User: The target is a porin from Acidithiobacillus. Its site lies mostly on strands, where hydrophobic side chains sit among charged ones. How can a nanobody cover the former without stranding the latter?

Target sequence: MNHNALGNESQIYGVDYEYSAGPWMIEPYFQYMHTPKAPLLGVTHAFDNYGGALLADYSFTNTVSLGARAEYLEVGGKPGEKLNSAAIGLTDLPADSHAWSITLTPTYQSGGFFARAELSYVTASCPTGYGFSGANGTNTTQLRGMVETGFMF

Starting nanobody: QVQLQESGGGLVQAGGSLRLSCAASGSSIDNYILGWYRQAPGKQRELVAHSIGAFFAMYADSVKGRFTISRDNAKNTVYLQMNSLKPEDTAVYYCNAKEFFGFKGSPSYWGQGTQVTVSS

Modelled complex:
């Protein structure tokens, strides 16, 4: 069950800012979340989750750009405890985990036509026996790629 | 183009739980801000939750502590776990995807919606 969503008075603080200058668009993002202990829900120590992201897009020309996203998360608390004990995924890593990701997104757009690729890599360090993917939820890496084309009016 | 399909709605008593799913196809959800919105009869569509990047989520005050958004990038699916449901949560729930790096005219993508009805 997601015990954080069940009324432990989680305190979420975040800052997001978009900066654009010349060919650059840059968007840093930071979040901190504190969740008090809830021993009856299996959370015996408070969680302190820290992290952020840096999103950047650079326009080489009016038609070609490259986007990048880097993200980092650190989950503080009693190693192995989870705020949402039934969930498997990157938003529900156990305490004493950290994770980072990088995503690259080259884009071509001319008129209404666009083509875009994406390559994303995620890795985590989790307590023994935990992870975020795979059949048993124990994999700690993921590499994904995609290509998309279409028209916009 | 990403295509979104919601499921998991239904009728539930107050205090109960539902889990909504939004399966995406045609594009990876990794490069999207994913969200759940809801619209009750006669009201404007309102934000319920965002999943931002791989690690972060934000919630409307009315659902904080009761609802949890999550994503499974390997299954290209976003979820909304809804606990402690109230009659006020009755609405059609929509999945939404919006690109991080929008170019001019970049669309927001919507699912068809799934009805959630919470009885007293």
């Amino acid at each position: 069950m997601n015990h954080n969503a069940l009324g432990n008075e989680s305190q979420i603080y975040g800052v997001d800012y978009e900066y654009s200058a010349g060919p650059w668009m840059i968007e840093p993002y930071f979040q901190y979340m504190h969740t008090p202990k809830a021993p009856l829900l299996g959370v015996t120590h408070a969680f302190d989750n820290y992290g952020g992201a840096l999103l950047a897009d650079y326009s080489f020309t009016n038609t070609v750009s490259l986007g990048a996203r880097a993200e980092y998360l650190e989950v503080g608390g009693k190693p192995g405890e989870k705020l949402n004990s039934a969930a498997i995924g990157l938003t529900d890593l156990p305490a004493d985990s950290h994770a980072w990701s990088i995503t690259l997104t080259p884009t071509y757009q001319s008129g209404g036509f666009f083509a875009r690729a994406e390559l994303s890599y995620v890795t985590a360090s989790c307590p023994t026996g935990y992870g975020f993917s795979g059949a048993n939820g124990t994999n700690t890496t993921q590499l994904r790629g995609m290509v998309e084309t279409g028209f916009m009016f | 183009q990403v295509q979104l399909q919601e499921s998991g709605g239904g009728l539930v008593q107050a205090g109960g739980s539902l889990r909504l799913s939004c399966a995406a196809s045609g594009s990876s959800i990794d490069n999207y801000i994913l969200g759940w919105y809801r619209q009750a009869p006669g009201k404007q569509r309102e934000l319920v939750a965002h999943s931002i990047g791989a690690f972060f989520a934000m919630y409307a005050d009315s659902v904080k502590g009761r609802f949890t958004i999550s994503r499974d990038n390997a299954k290209n699916t976003v979820y909304l776990q809804m606990n402690s449901l109230k009659p006020e949560d009755t609405a059609v729930y929509y999945c939404n995807a919006k690109e991080f790096f929008g170019f001019k005219g970049s669309p927001s993508y919507w699912g068809q919606g799934t009805q959630v009805t919470v009885s007293s």

Expert: It has to match both shape and charge, which we can examine substitution by substitution against the template, the best design so far. All structures and outcomes here are computed, so experiments might disagree. Numbering is sequential along each chain, not by an antibody scheme.

User: The first step is G53L, F55W and A57D in the binder's CDR2. G53 grazes target R69 and E71, F55 nestles among target residues including L73, L90 and W100, and A57's backbone hydrogen-bonds to target Q31. How would you describe the impact on binding?

Expert: Strongly negative, the predictions say, with no reliable pose. All three residues grow, so crowding is plausible, but none can be singled out.

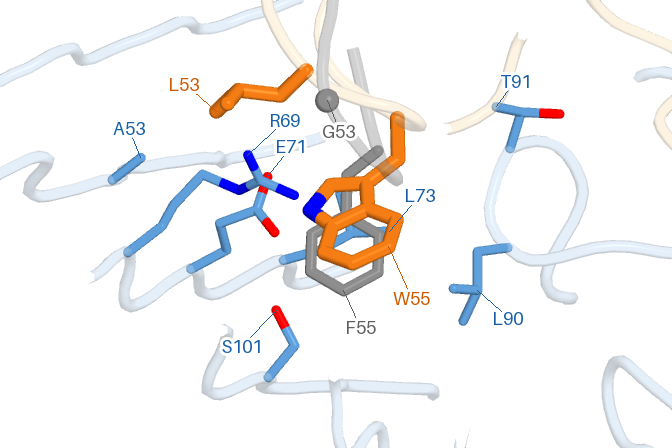
F55W and G53L near target E71, L73 and L90, with old side chains gray, new ones orange and target residues blue. Only one of the repeated predictions is pictured each time, with dashes for its possible hydrogen bonds; the text goes by what most predictions agree on, which may be fewer bonds.

User: Binder F56 rests against target Y29, Q31, G51 and G52. Does F56L reduce affinity?

Expert: Yes, predicted affinity falls, and the placement becomes uncertain. Glycines leave a flat patch on a strand, which a ring probably covers better than branched leucine.

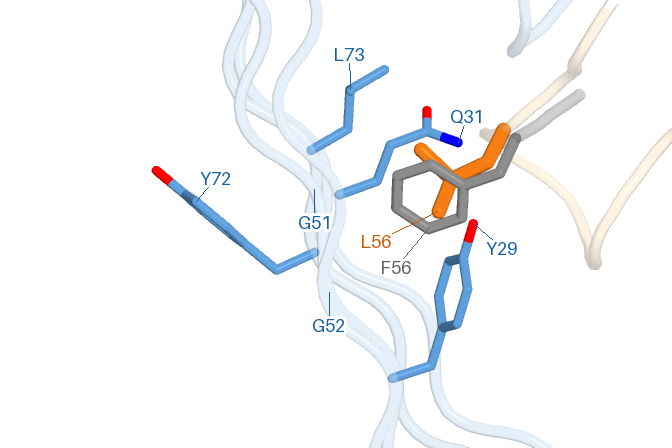
F56L with target Y29, Q31, G51 and G52.

User: Take S28D, F56Y and F103Y. S28 in CDR1 touches target M146, F56 covers that glycine patch, and F103 in CDR3 meets target T107, Q109, F114 and M152. Good idea or bad for binding?

Expert: Bad; predicted binding drops sharply, and no dependable pose emerges. Each substitution adds polarity at a packing contact, which may be costly to bury.

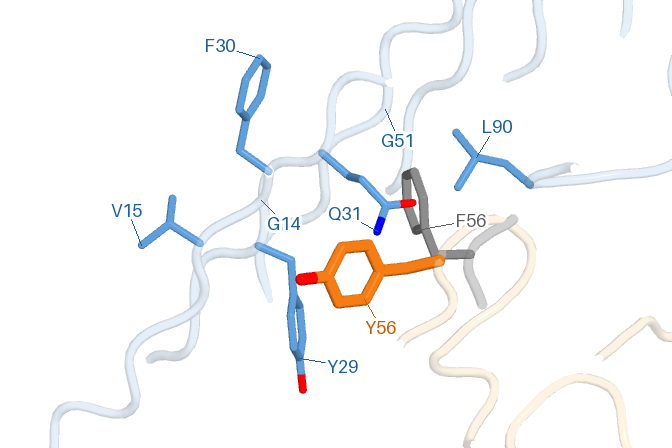
F56Y with target Y29, F30, Q31 and G51.

User: F100 in CDR3 lies against target L55 and R69. Does the F100L variant hold on more tightly?

Expert: Seemingly not; its modelled grip loosens and its position is unclear. Leucine may replace the ring's contacts poorly in this version of the loop.

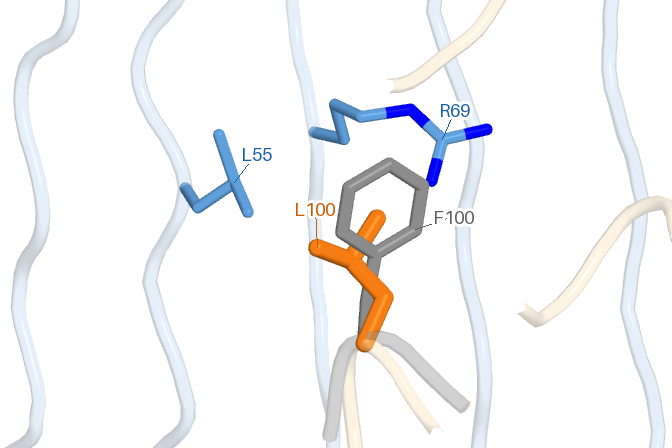
F100L with target L55 and R69.

User: Now G53K, F56L and F103Y, at the glycine beside target R69 and E71 and the rings on target Y29 and F114. Is that deleterious?

Expert: Yes, severely so in the prediction, with no trustworthy pose. F56L already hurts alone, and lysine near target R69 may add crowding and repulsion.

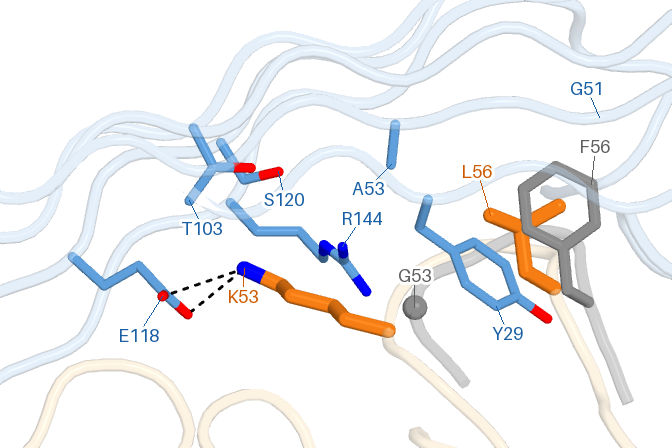
F56L and G53K with target Y29, G51, E118 and R144.

User: Binder S27 hydrogen-bonds to target E148, A54's backbone bonds to target E71, and F101 covers target M25, L55, A56, G67 and A68. What is the impact of S27N, A54F and F101Y?

Expert: Negligible, most likely. N27 only brushes target M146, Y101 moves to target T105, and binder D30 and N73 lose backbone bonds. F54 keeps its bond and adds packing on target S101, S120, V122 and R144, so gains may offset losses.

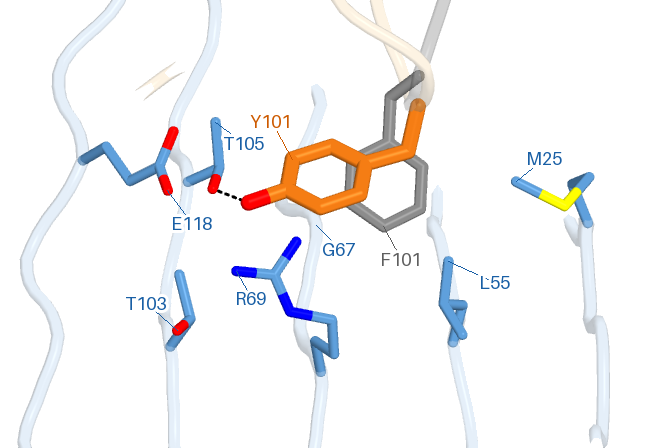
F101Y with target M25, L55, G67 and T105.

User: Do F100R, F101L and F103L reduce affinity? They remove the CDR3 rings lying on target L55, M25 and F114.

Expert: No, predicted affinity stays about level. R100 finds no lasting partner, but L101 holds target M25 and L55, and L103 meets target F114 and R116. Binder A54 gains a backbone bond to target L90, while S27 and D30 lose hydrogen bonds. The contacts don't explain why this is tolerated when F100L is not.

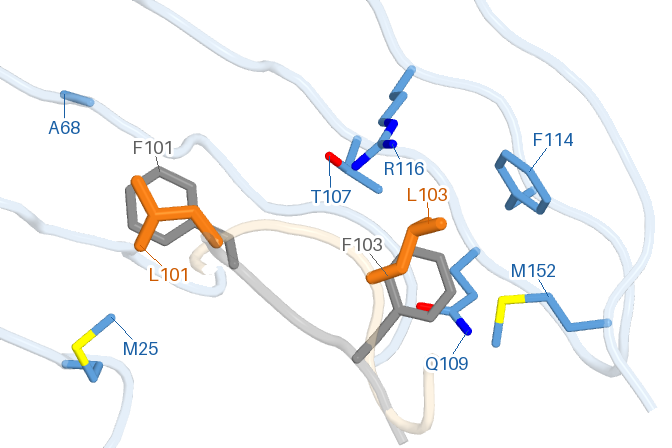
F101L and F103L with target M25, F114 and R116.

User: Consider N31T, F55L and Y59D. Binder N31 touches target E118, F55 occupies the pocket around target L73 and W100, and Y59 has no stable contact. Good idea or bad?

Expert: Good; predicted affinity rises greatly, and this becomes the template. The pose shifts. T31 hydrogen-bonds to target R116, and D59's backbone takes over from binder A57 in bonding to target Q31. Binder L55 stays in the pocket and makes backbone bonds to target E71 and L90. The smaller side chain may let the loop settle better, but the three substitutions share the credit.

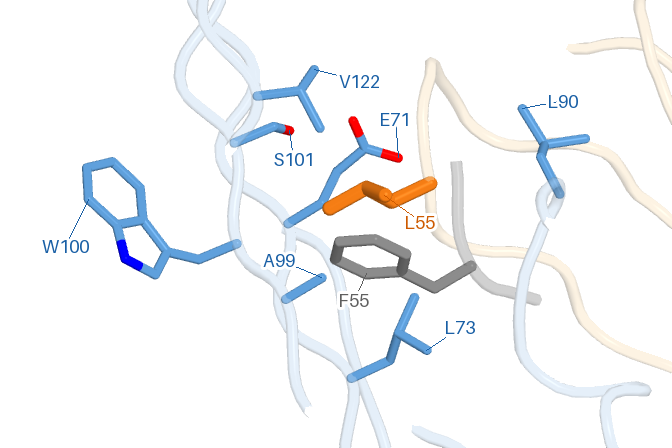
F55L with target E71, L73, L90 and W100.

User: On this template, binder F100 spans target M25 to E27 and L55 to D57, F103 touches target Q109, and G105 has no regular partner. Does a variant with F100I, F103W and G105A hold on more tightly?

Expert: Seemingly not; its modelled grip is far looser, with no convincing pose. Isoleucine may cover that broad patch poorly, though the bulkier tryptophan or the lost glycine could also matter.

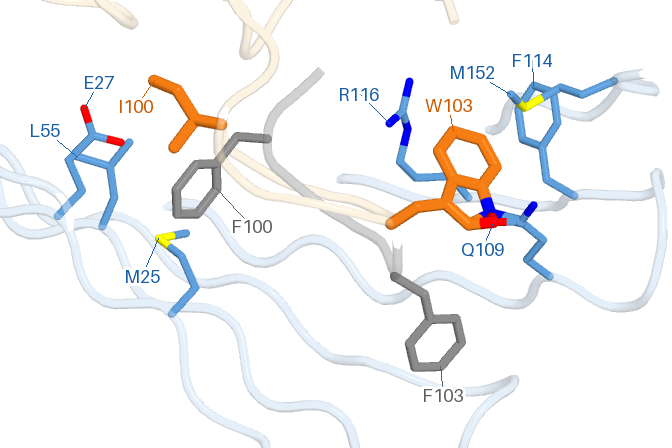
F103W and F100I with target M25, E27, L55 and Q109.

User: Binder L55 packs against target E71, L73, A99, W100, S101 and V122. Is L55A deleterious?

Expert: Yes, it is predicted to be very deleterious, leaving the placement unresolved. Alanine can make the same backbone bonds, so the loss probably comes from leaving the pocket unfilled.

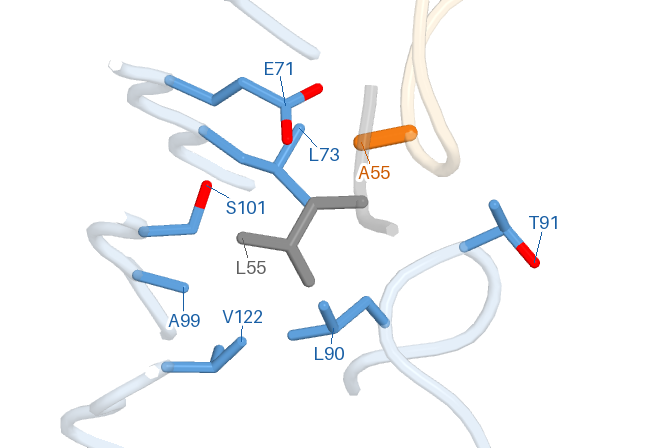
L55A with target E71, L73, A99 and V122.

User: Binder A54 contributes its backbone bond to target E71. How would you describe the impact of A54E?

Expert: Positive, most likely, and it becomes the template. E54 keeps that bond, lies against target V122 and forms a salt bridge with target R144. Phenylalanine also reaches those residues, so there seems to be room here, and glutamate adds a complementary charge.

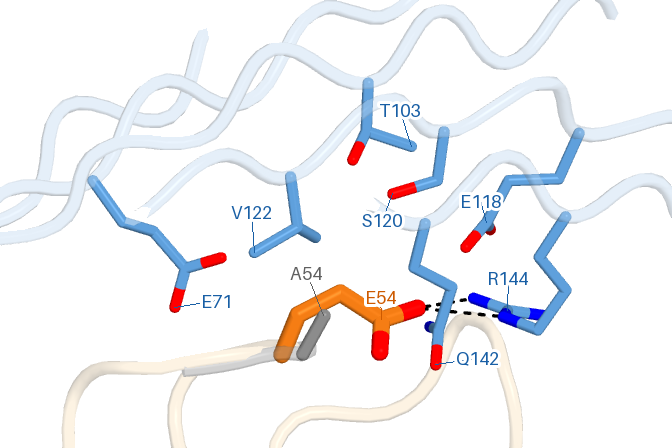
A54E with target E71, V122 and R144.

User: Binder G53 now has a backbone bond to target E71, L55 fills its pocket, and M58 touches target G14, V15 and Y29. Do G53R, L55F and M58Q reduce affinity?

Expert: Yes, predicted affinity falls steeply, and no pose is credible. Phenylalanine fits position 55 in the starting design, so suspicion falls partly elsewhere. Every variant enlarging G53 fares badly, suggesting tight space, though always alongside other substitutions.

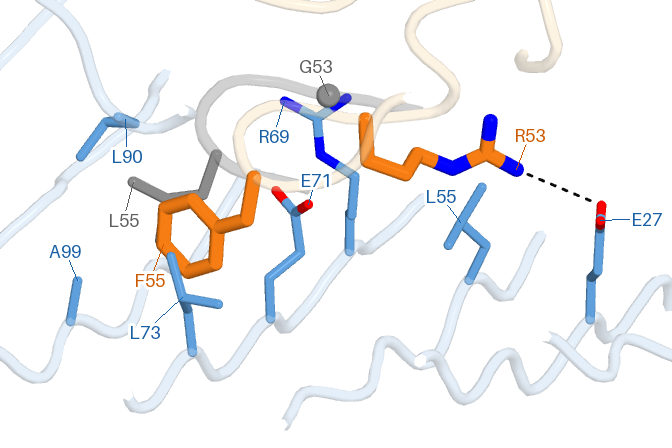
L55F and G53R with target R69, E71, L73 and L90.

User: G102 in CDR3 hydrogen-bonds through its backbone to target D57. G102P: good idea or bad?

Expert: Bad; computed binding drops a long way. P102 has no lasting contact, and the pose shifts. Despite some new packing, binder S28 loses its bond to target E148, and binder I33 and I52 leave target L55. Proline lacks a backbone NH and restricts the loop's shape, either of which could be responsible.

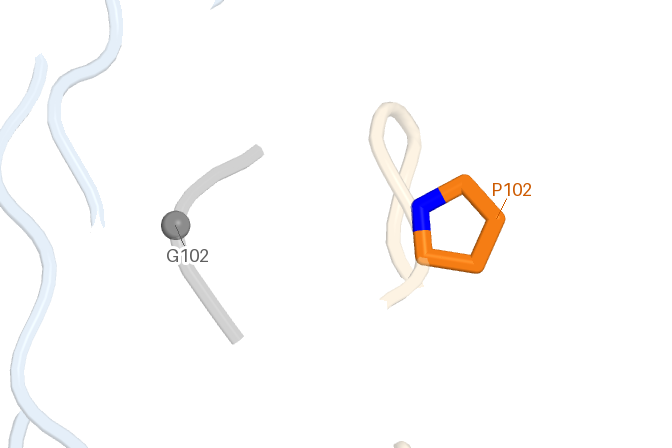
G102P, with the old binder superimposed on the new pose.

User: Binder Y109 only skims target M152. Does Y109F hold on more tightly?

Expert: Seemingly not; the modelled grip stays similar, so the template stands. F109 has no steady partner, suggesting a peripheral position. New contacts from binder M58 to target D16 and binder S84 to target A5 bring no evident gain.

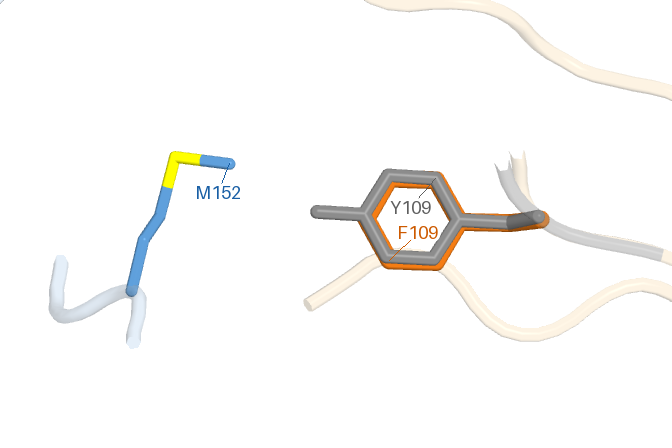
Y109F with target M152.

User: Binder S28's backbone bonds to target E148, I33 touches target L55, and the binder's own L55 sits in its pocket. Are S28P, I33Y and L55E deleterious?

Expert: Yes, heavily so by prediction, and the pose is undetermined. Burying glutamate beside target E71 is a likely cost, while proline could break the backbone bond and tyrosine could crowd its neighbours.

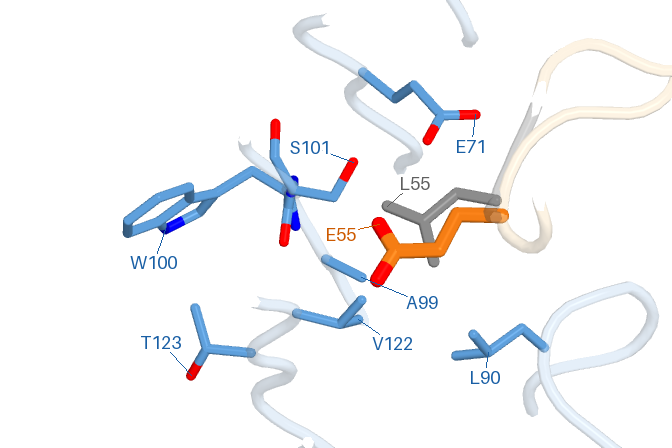
L55E, superimposed on the earlier design's pose, with target E71, L90, W100 and V122.

User: Which design is best overall?

Expert: The one carrying N31T, A54E, F55L and Y59D. It is predicted to bind far better than the start, with a confidently modelled interface.

Final nanobody: QVQLQESGGGLVQAGGSLRLSCAASGSSIDTYILGWYRQAPGKQRELVAHSIGELFAMDADSVKGRFTISRDNAKNTVYLQMNSLKPEDTAVYYCNAKEFFGFKGSPSYWGQGTQVTVSS

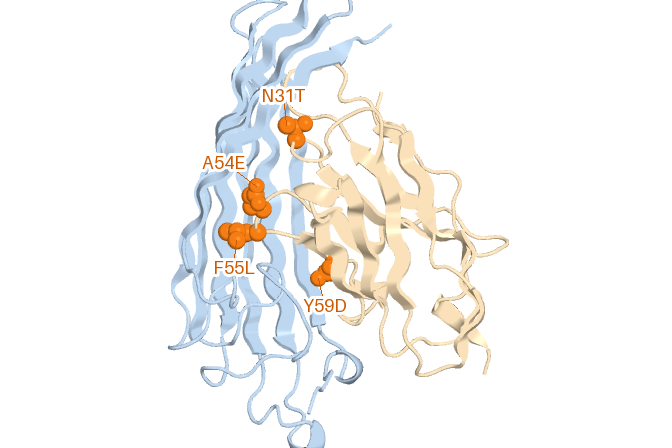
The final complex, with the target pale blue, the binder pale orange and side chains that differ from the start as orange spheres.

User: So what does this target want from a binder?

Expert: The predictions favor a CDR2 anchor: leucine at 55 in the pocket of target L73, L90 and W100, phenylalanine at 56 over target Y29 and the glycines, and glutamate at 54 facing target R144. Binder residues 53 to 56 all make backbone bonds to target E71, and glycine looks safest at 53.

Around that anchor, they favor polar partners: binder S27 and S28 for target E148, D30 for target R144, T31 and E99 for target R116, and D59's backbone for target Q31. In CDR3, they favor G102 against target D57 and hydrophobic cover near target M25, L55 and F114, although the rings there are not all indispensable.

They disfavor alanine at 55, leucine at 56 or 100, and proline at 102. Bulk at 53 and charge at 55 also look risky, though that evidence comes only from combined substitutions.